The target was the GrpE protein from Streptomyces.

Target sequence: MQRDRLAIREIAVANVLSGLLPVLDAIDRAREHGEVTGGLKAVADVLENHLAGLGLETVGMPGEPFDPTRHEAVTHELSDTVQQPTCATVLRRGYRVGDQLLRPAQVSVAEPPDRETSQQPPSHPA

Starting minibinder sequence: NNSRRRKMYLRIREYERDENGNLKLLLEYKIRIPEKKIDEVREDPGDWVIEEDGIVLELTIIEEQ

This is the structural model for those sequences.
């Protein structure tokens, strides 16, 4: 009974935070258009700082290694400037709270061209 | 007046719009705005509304007397 109550509260907190992600996405879109200024910037700061204080963390940053447990690859591109599959662009941010992934980041992935895996699964060298 | 103690809140409401056009409140959340942010918040109009795919998001600045 008590474990069930704690699990229900954690699910409820995660559900509330998940319900607020569209607001963060709308702010991200406005930011991309240079529209987060003045009072809206202050509001975005207040919201983002508050949610971070509750443990909300962003997932997905350009330049980090691609990790399929945290990122969803939407497109792929070849790049001779990366050594491994790497997040090139974050199309939609992911979020987590504590150990719980609320949603993965949607990213474009840059991959090195010198692996012979274009039509096949990757080979594992011995 | 810098010395006034006003309480301001950011109220966030999320609604689902059904096919008949009625709105059902899904979530309401309210955050105290720190005093240091009040002047910046007042720089724009207090309401921000976005509607996509049957979801309506409303951000409202509330002052408490």
């Amino acid at each position: 009974m008590q474990r069930d109550r704690l699990a229900i509260r954690e699910i409820a907190v995660a559900n509330v935070l998940s319900g607020l992600l569209p607001v963060l996405d709308a702010i991200d879109r406005a930011r991309e258009h240079g529209e987060v200024t003045g009072g809206l910037k202050a509001v975005a700061d207040v919201l983002e700082n508050h949610l971070a204080g509750l443990g909300l963390e962003t997932v997905g940053m350009p330049g980090e290694p691609f990790d399929p447990t945290r990122h969803e690859a939407v497109t792929h591109e070849l790049s001779d400037t990366v050594q491994q599959p790497t997040c090139a662009t974050v199309l939609r941010r992911g979020y987590r709270v504590g150990d719980q992934l609320l949603r993965p980041a949607q990213v474009s992935v840059a991959e090195p061209p010198d692996r012979e895996t274009s039509q096949q699964p990757p080979s594992h060298p011995a | 007046n810098n010395s006034r103690r006003r309480k301001m809140y950011l109220r966030i409401r999320e609604y689902e719009r059904d096919e008949n056009g009625n709105l059902k409140l899904l979530l309401e959340y309210k955050i105290r705005i720190p005093e240091k942010k009040i002047d910046e918040v007042r720089e724009d109009p207090g309401d921000w509304v976005i509607e996509e795919d049957g979801i309506v998001l409303e951000l409202t600045i509330i002052e408490e007397q």

Every structure, gain, loss and neutral result described here was computed rather than measured.

## Trial 1: Leu27 to Arg

The first swap changed binder Leu27, which lay on the second strand against target Leu20, to Arg. It was predicted to be severely damaging, and the starting design remained the incumbent. The arginine only grazed target Gly19. Trading a hydrocarbon side chain for a charged one probably suited this nonpolar stretch of helix poorly.

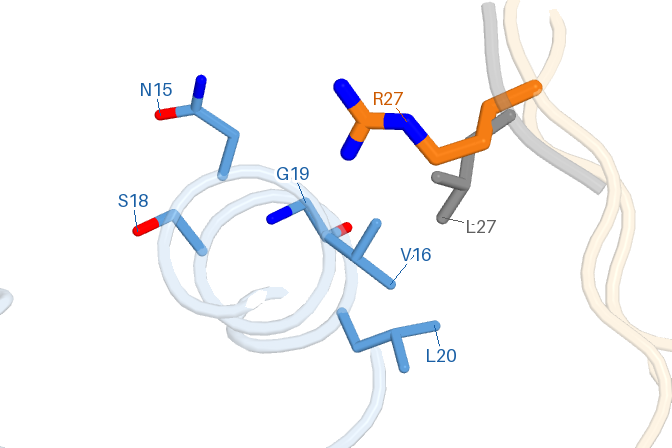
Leu27 to Arg near target Val16, Gly19 and Leu20, with the old side chain in gray, the new one in orange and target residues in blue. Here and below, any dashes link polar atoms that lie close in one sampled model; the description keeps to bonds found in a majority of the models.

## Trial 2: Ile31 to Met

Further along that strand, binder Ile31 rested on target Leu47 and His50. Changing it to Met was predicted to stabilize the complex, making this design the incumbent. Methionine kept those partners and added target Val46, probably because its long, unbranched chain could follow the helix surface. The gain came even though binder Leu27 left target Leu20 and binder Lys37 lost its salt bridge to target Asp45.

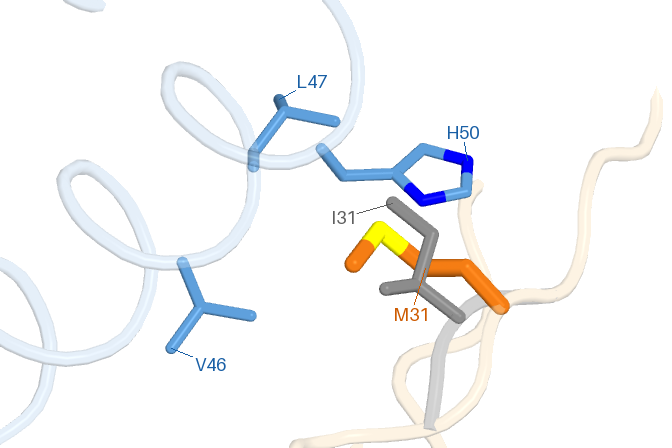
Ile31 to Met beside target Val46, Leu47 and His50.

## Trial 3: Leu27 to Arg with Met31 present

Binder Leu27, now leaning on target Gly19, was again changed to Arg. The swap was predicted to destabilize the complex badly. No reliable binding arrangement emerged, so the arginine's contacts could not be read, but the earlier trial suggested that a long, charged side chain fitted poorly here.

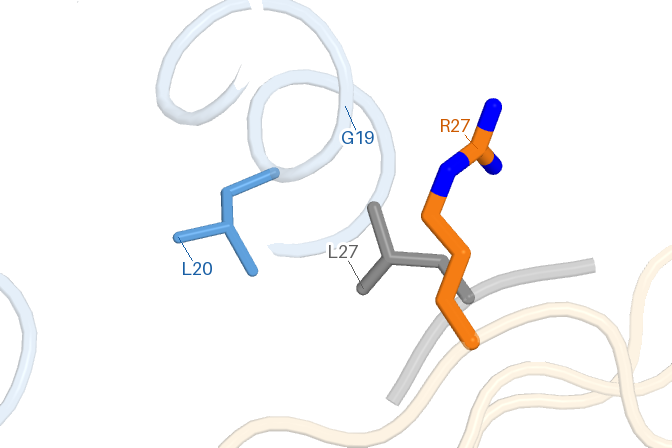
Leu27 to Arg near target Gly19 and Leu20.

## Trial 4: Glu14 to Arg

On the first strand, binder Glu14 lay against target Pro22 and Val23. Reversing its charge with Arg was predicted to be tolerated, with too little difference to replace the incumbent. Arginine donated a hydrogen bond to the backbone of target Gly19, and binder Leu27 regained target Leu20, but binder Asp44 lost its hold on target Gly39. These changes may have canceled out.

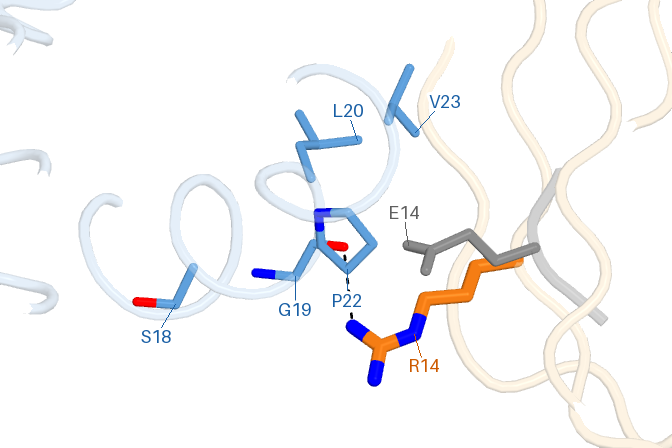
Glu14 to Arg beside target Gly19, Pro22 and Val23.

## Trial 5: Glu14 to Asp

This swap shortened binder Glu14 to Asp, keeping the negative charge next to target Pro22 and Val23. The predicted damage was large. Aspartate only brushed target Gly19 and Pro22 and no longer reached Val23. Since Arg had been tolerated, length probably mattered more than the sign of the charge: a longer chain can lay its carbons on a nonpolar surface while keeping its tip in water.

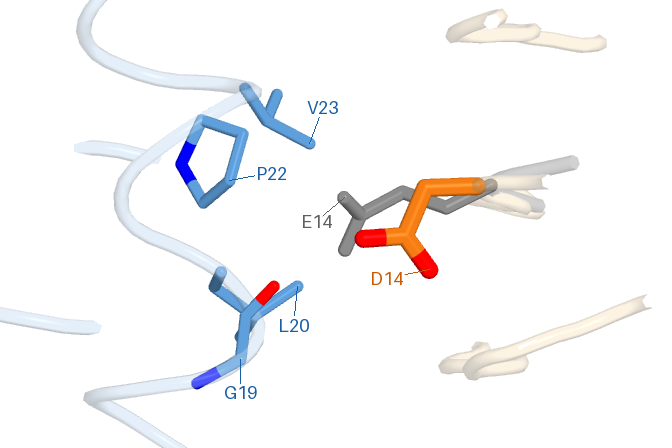
Glu14 to Asp near target Gly19, Pro22 and Val23.

## Trial 6: Ile50 to Leu

Binder Ile50, on the third strand and touching target Ala26, became Leu. This was predicted to be advantageous, and the design took over as the incumbent, carrying Met31 with it. Leucine touched the same alanine. Nearby, binder Glu52 settled against target Asp25 and Ala26, despite sharing the aspartate's charge, while binder Ile33 left target Val46. The contacts did not clearly explain the gain, though moving the branch point may have improved the local fit.

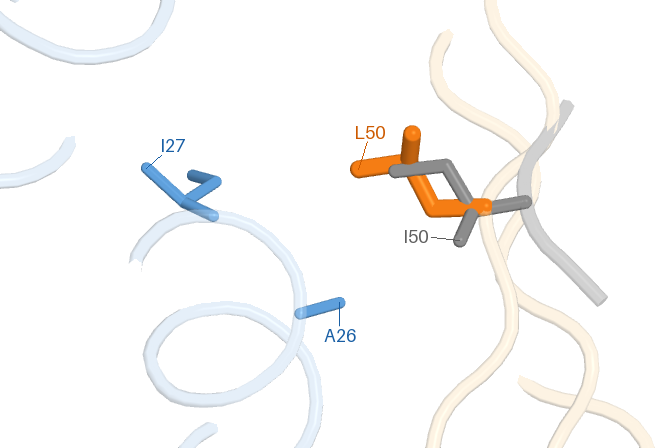
Ile50 to Leu beside target Ala26 and Ile27.

## Trial 7: Leu59 to Phe

Binder Leu59, on the fourth strand, made only glancing contact with target Leu40 and Val43. Enlarging it to Phe was predicted to destabilize the complex, so the incumbent stayed. The ring reached target Val23, Ile27 and Val43, but binder Ile12 lost target Leu20 and binder Glu14 shifted from target Val23 to Pro22. The extra bulk may have disturbed the packing of its neighbors.

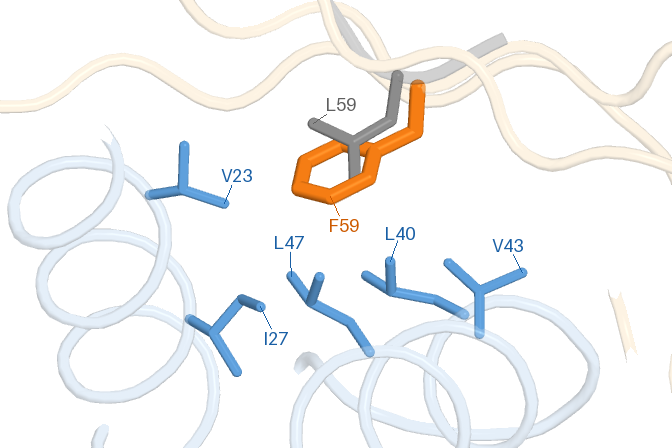
Leu59 to Phe among target Val23, Ile27, Leu40 and Val43.

## Trial 8: Val41 to Trp

In the binder's helix, Val41 sat against target Val43 and was swapped for Trp. The change was predicted to be damaging. Tryptophan spread over target Gly39, Ala42, Val43 and Val46, yet binder Asp44 lost its packing and backbone hydrogen bond with target Gly39. The large ring probably crowded this end of the target helix, outweighing the added coverage.

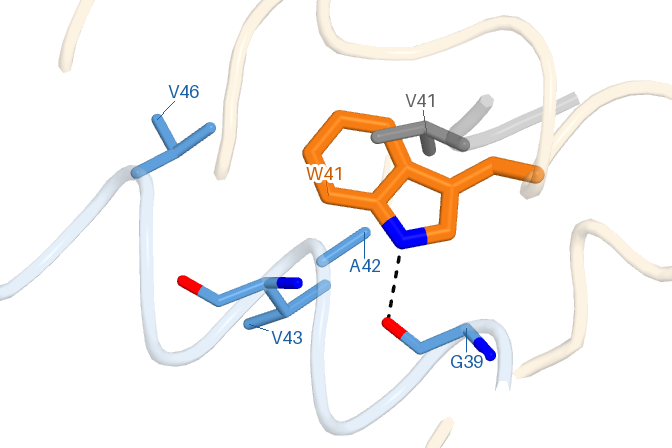
Val41 to Trp against target Gly39, Ala42, Val43 and Val46.

## Trial 9: Ile12 to Val

From the first strand, binder Ile12 reached target Leu20, Val23 and Leu47. Trimming it to Val was predicted to destabilize the complex. Valine retained only target Val23, and although binder Leu27 picked up target Leu20, that apparently did not compensate. The missing carbon seemed necessary to span the hydrophobic surface between the target's helices.

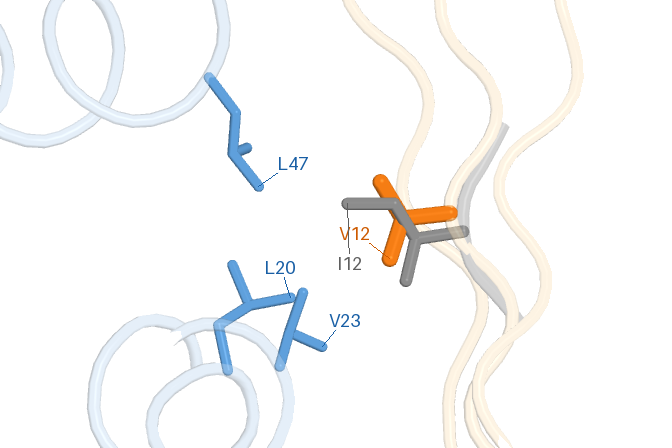
Ile12 to Val facing target Leu20, Val23 and Leu47.

## Trial 10: Glu14 to Phe

Binder Glu14, which touched target Val23 in the incumbent, was replaced with Phe. This was predicted to be highly damaging, and the complex could not be modeled with confidence. There were no trustworthy contacts to explain why. Taken with Arg and Asp, the result suggested that the position suited a long, flexible chain with a polar tip better than a short chain or a rigid ring.

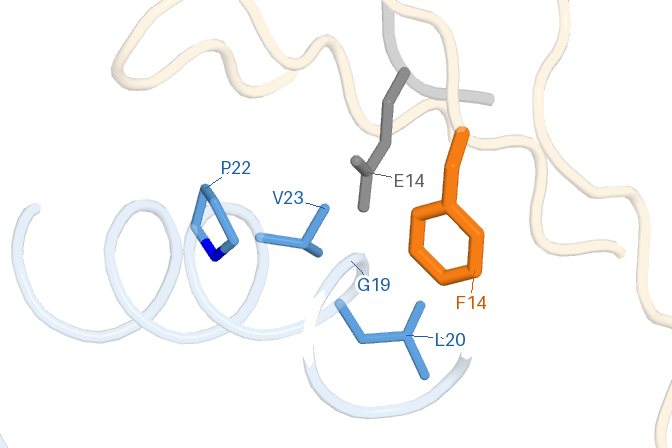
Glu14 to Phe near target Gly19, Pro22 and Val23.

## Trial 11: Glu51 to Tyr

Binder Glu51, on the third strand, scarcely met target Ala26. A swap to Tyr was predicted to be tolerated, and the incumbent was retained. Tyrosine stayed just as remote, and new contacts elsewhere, such as binder Ile33 with target Val46, brought no net benefit. The position probably pointed away from the interface.

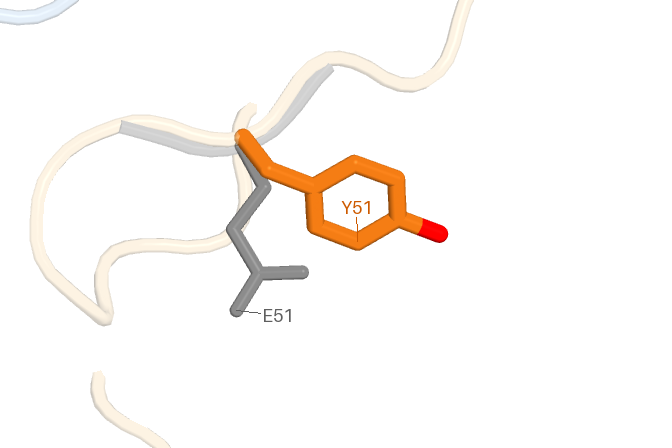
Glu51 to Tyr, with no target residue close enough to be drawn.

## Trial 12: Trp48 to Arg

Binder Trp48, also on the third strand, covered target Gly39, Leu40 and Val43. Putting Arg there was predicted to destabilize the complex. Of those partners, only Leu40 remained. A narrow, charged side chain probably could not replace the broad face of the indole ring on this nonpolar patch.

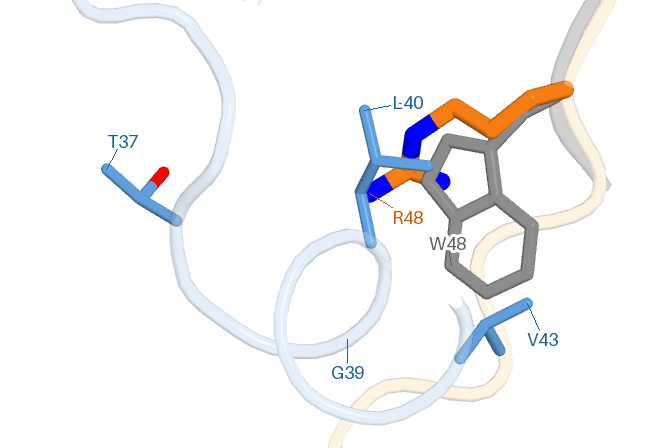
Trp48 to Arg near target Gly39, Leu40 and Val43.

## Trial 13: Tyr29 to Asp

On the second strand, binder Tyr29 nestled against target Val16, Leu20 and His50 and hydrogen-bonded to the histidine. Its replacement with Asp was predicted to do severe damage. Aspartate made no lasting contact with the target, and binder Ile12 also lost target Leu20. The ring and hydroxyl disappeared together, so their contributions could not be separated, and a charge beside this hydrophobic surface probably added to the cost.

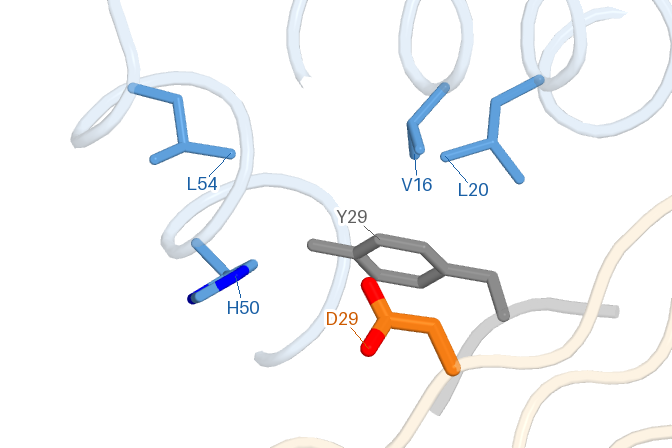
Tyr29 to Asp near target Val16, Leu20 and His50.

## Trial 14: Leu10 to Ile

Binder Leu10, on the first strand and in contact with target Val43, became Ile. The swap was predicted to be damaging. Isoleucine kept Val43 and added target Val46, while binder Asp44 gained target Gly38, so the contacts did not account for the loss. Branching closer to the backbone may have made for a more awkward fit.

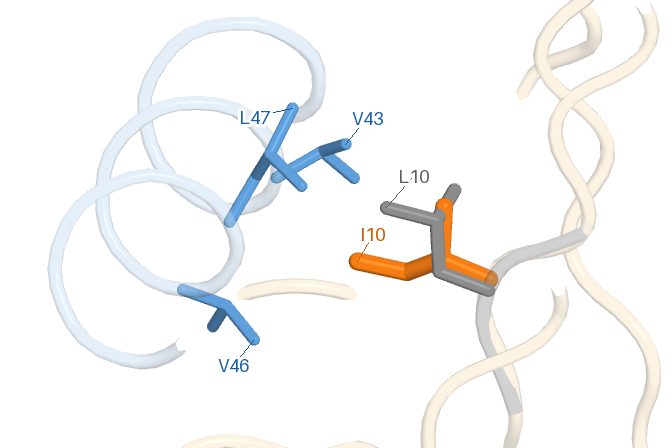
Leu10 to Ile beside target Val43, Val46 and Leu47.

## Trial 15: Val41 to Tyr

This trial returned to binder Val41, the helix residue on target Val43, and substituted Tyr. It was predicted to destabilize the complex. Tyrosine rested on target Ala42 and gave up Val43. With Trp also unfavorable, the site appeared to suit a compact side chain better than an aromatic one.

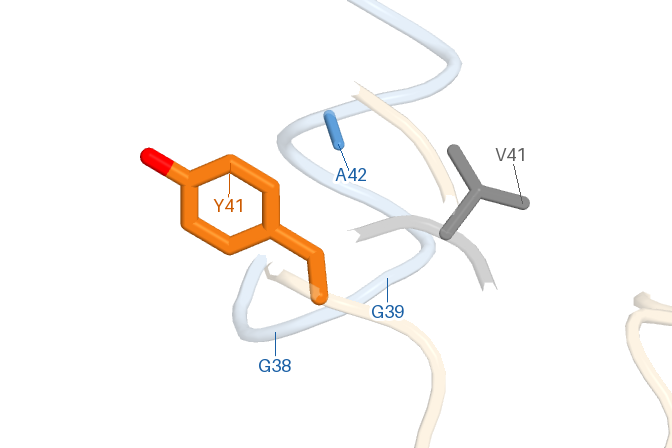
Val41 to Tyr near target Gly38, Gly39 and Ala42, with the old binder laid onto the new pose.

## Trial 16: Ile12 to Leu

Binder Ile12, bridging target Leu20, Val23 and Leu47, was exchanged for its isomer Leu. The prediction was for a less stable complex. Leucine held on to target Leu47 alone. Valine had kept the branching and leucine the volume, but neither spanned the patch, which suggested that both features of isoleucine mattered.

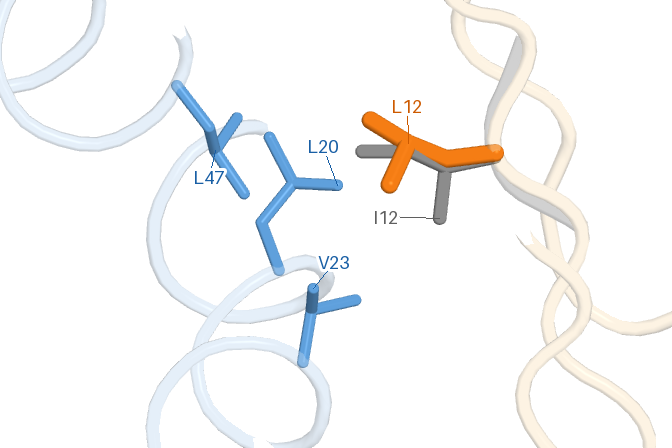
Ile12 to Leu facing target Leu20, Val23 and Leu47.

## Trial 17: Asp44 to Glu

From a loop, binder Asp44 touched target Gly39 and hydrogen-bonded to its backbone. Lengthening it to Glu was predicted to be tolerated, leaving the incumbent in place. Glutamate lay against target Gly38 and Gly39 without that bond, and binder Val41 replaced binder Glu40 on target Ala42. Either the hydrogen bond contributed little or the new packing made up for it.

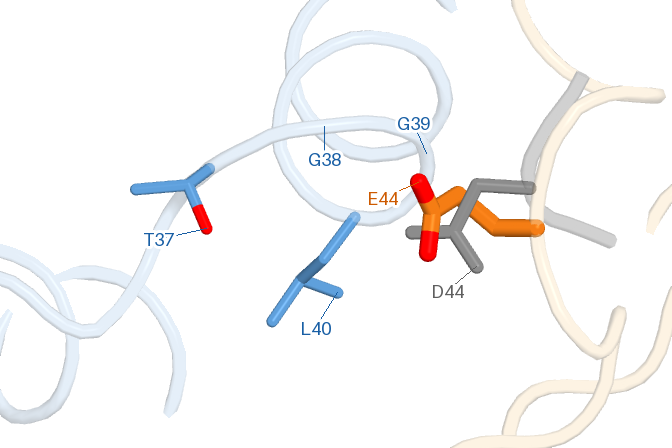
Asp44 to Glu beside target Gly38 and Gly39.

## Trial 18: Glu52 to Gln

Binder Glu52, on the third strand, lay on target Asp25 and Ala26, close to the aspartate's like charge and salt-bridged to target Arg29. The neutral Gln was predicted to be tolerated and was not carried forward. It kept the packing but lost the salt bridge. Removing an attraction and a repulsion together probably left the balance unchanged.

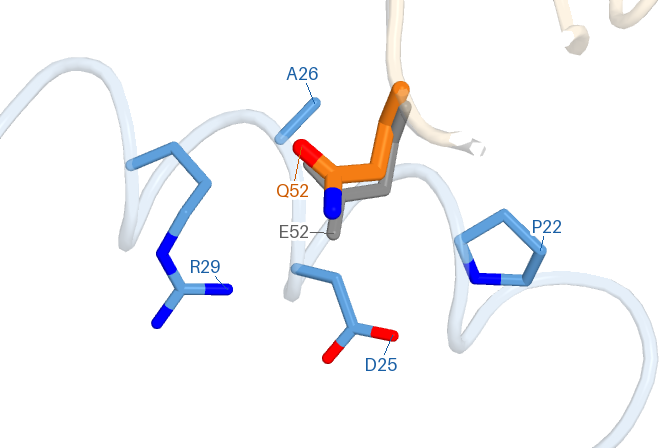
Glu52 to Gln near target Asp25, Ala26 and Arg29.

## Trial 19: Pro34 to Trp

Binder Pro34, in the loop before the binder's helix, rested on target Val46. Swapping it for Trp was predicted to destabilize the complex greatly. Tryptophan found no consistent partner, and although binder Ile33 moved onto target Val46, binder Glu40 lost target Ala42. Proline probably both fitted the surface and held the loop in shape.

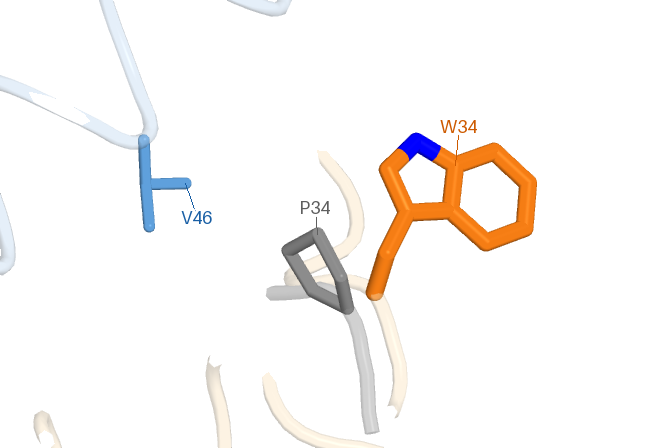
Pro34 to Trp near target Val46.

## The final design

The best design came from trial 6 and combined Ile31 to Met with Ile50 to Leu. Its interface was modeled with confidence, and together the swaps were predicted to be highly advantageous relative to the start.

Final minibinder sequence: NNSRRRKMYLRIREYERDENGNLKLLLEYKMRIPEKKIDEVREDPGDWVLEEDGIVLELTIIEEQ

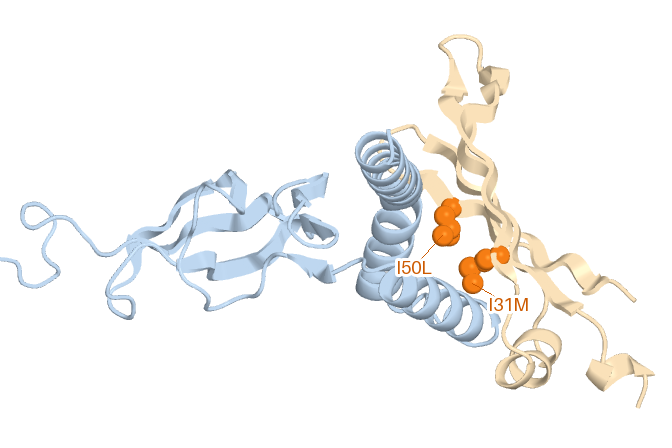
The whole final complex, with the target in pale blue, the binder in pale orange and the side chains that differ from the start as orange spheres.

## What the target wanted from a binder

The predictions favored closely fitted hydrophobic side chains over target Leu20, Val23, Val43, Val46 and Leu47. On the binder, that meant Ile12 spanning the helices, Leu10 and a compact Val41 on target Val43, and a flexible Met31 along target Val46, Leu47 and His50. Binder Tyr29 supplied a ring and a hydrogen bond at target His50, and Trp48 a broad cover for target Gly39, Leu40 and Val43. Leucine was preferred at binder positions 27, 50 and 59, and proline at 34.

At the rim, the predictions favored a long chain with a charged tip at binder position 14, either Glu or Arg, and allowed some variation at 44, 51 and 52. They argued against charged replacements at binder positions 27, 29 and 48, against shortening 12 or 14, and against aromatic rings at 14, 34, 41 and 59. Shape appeared to matter more than coverage, since several swaps touched more of the target yet lowered the predicted stability.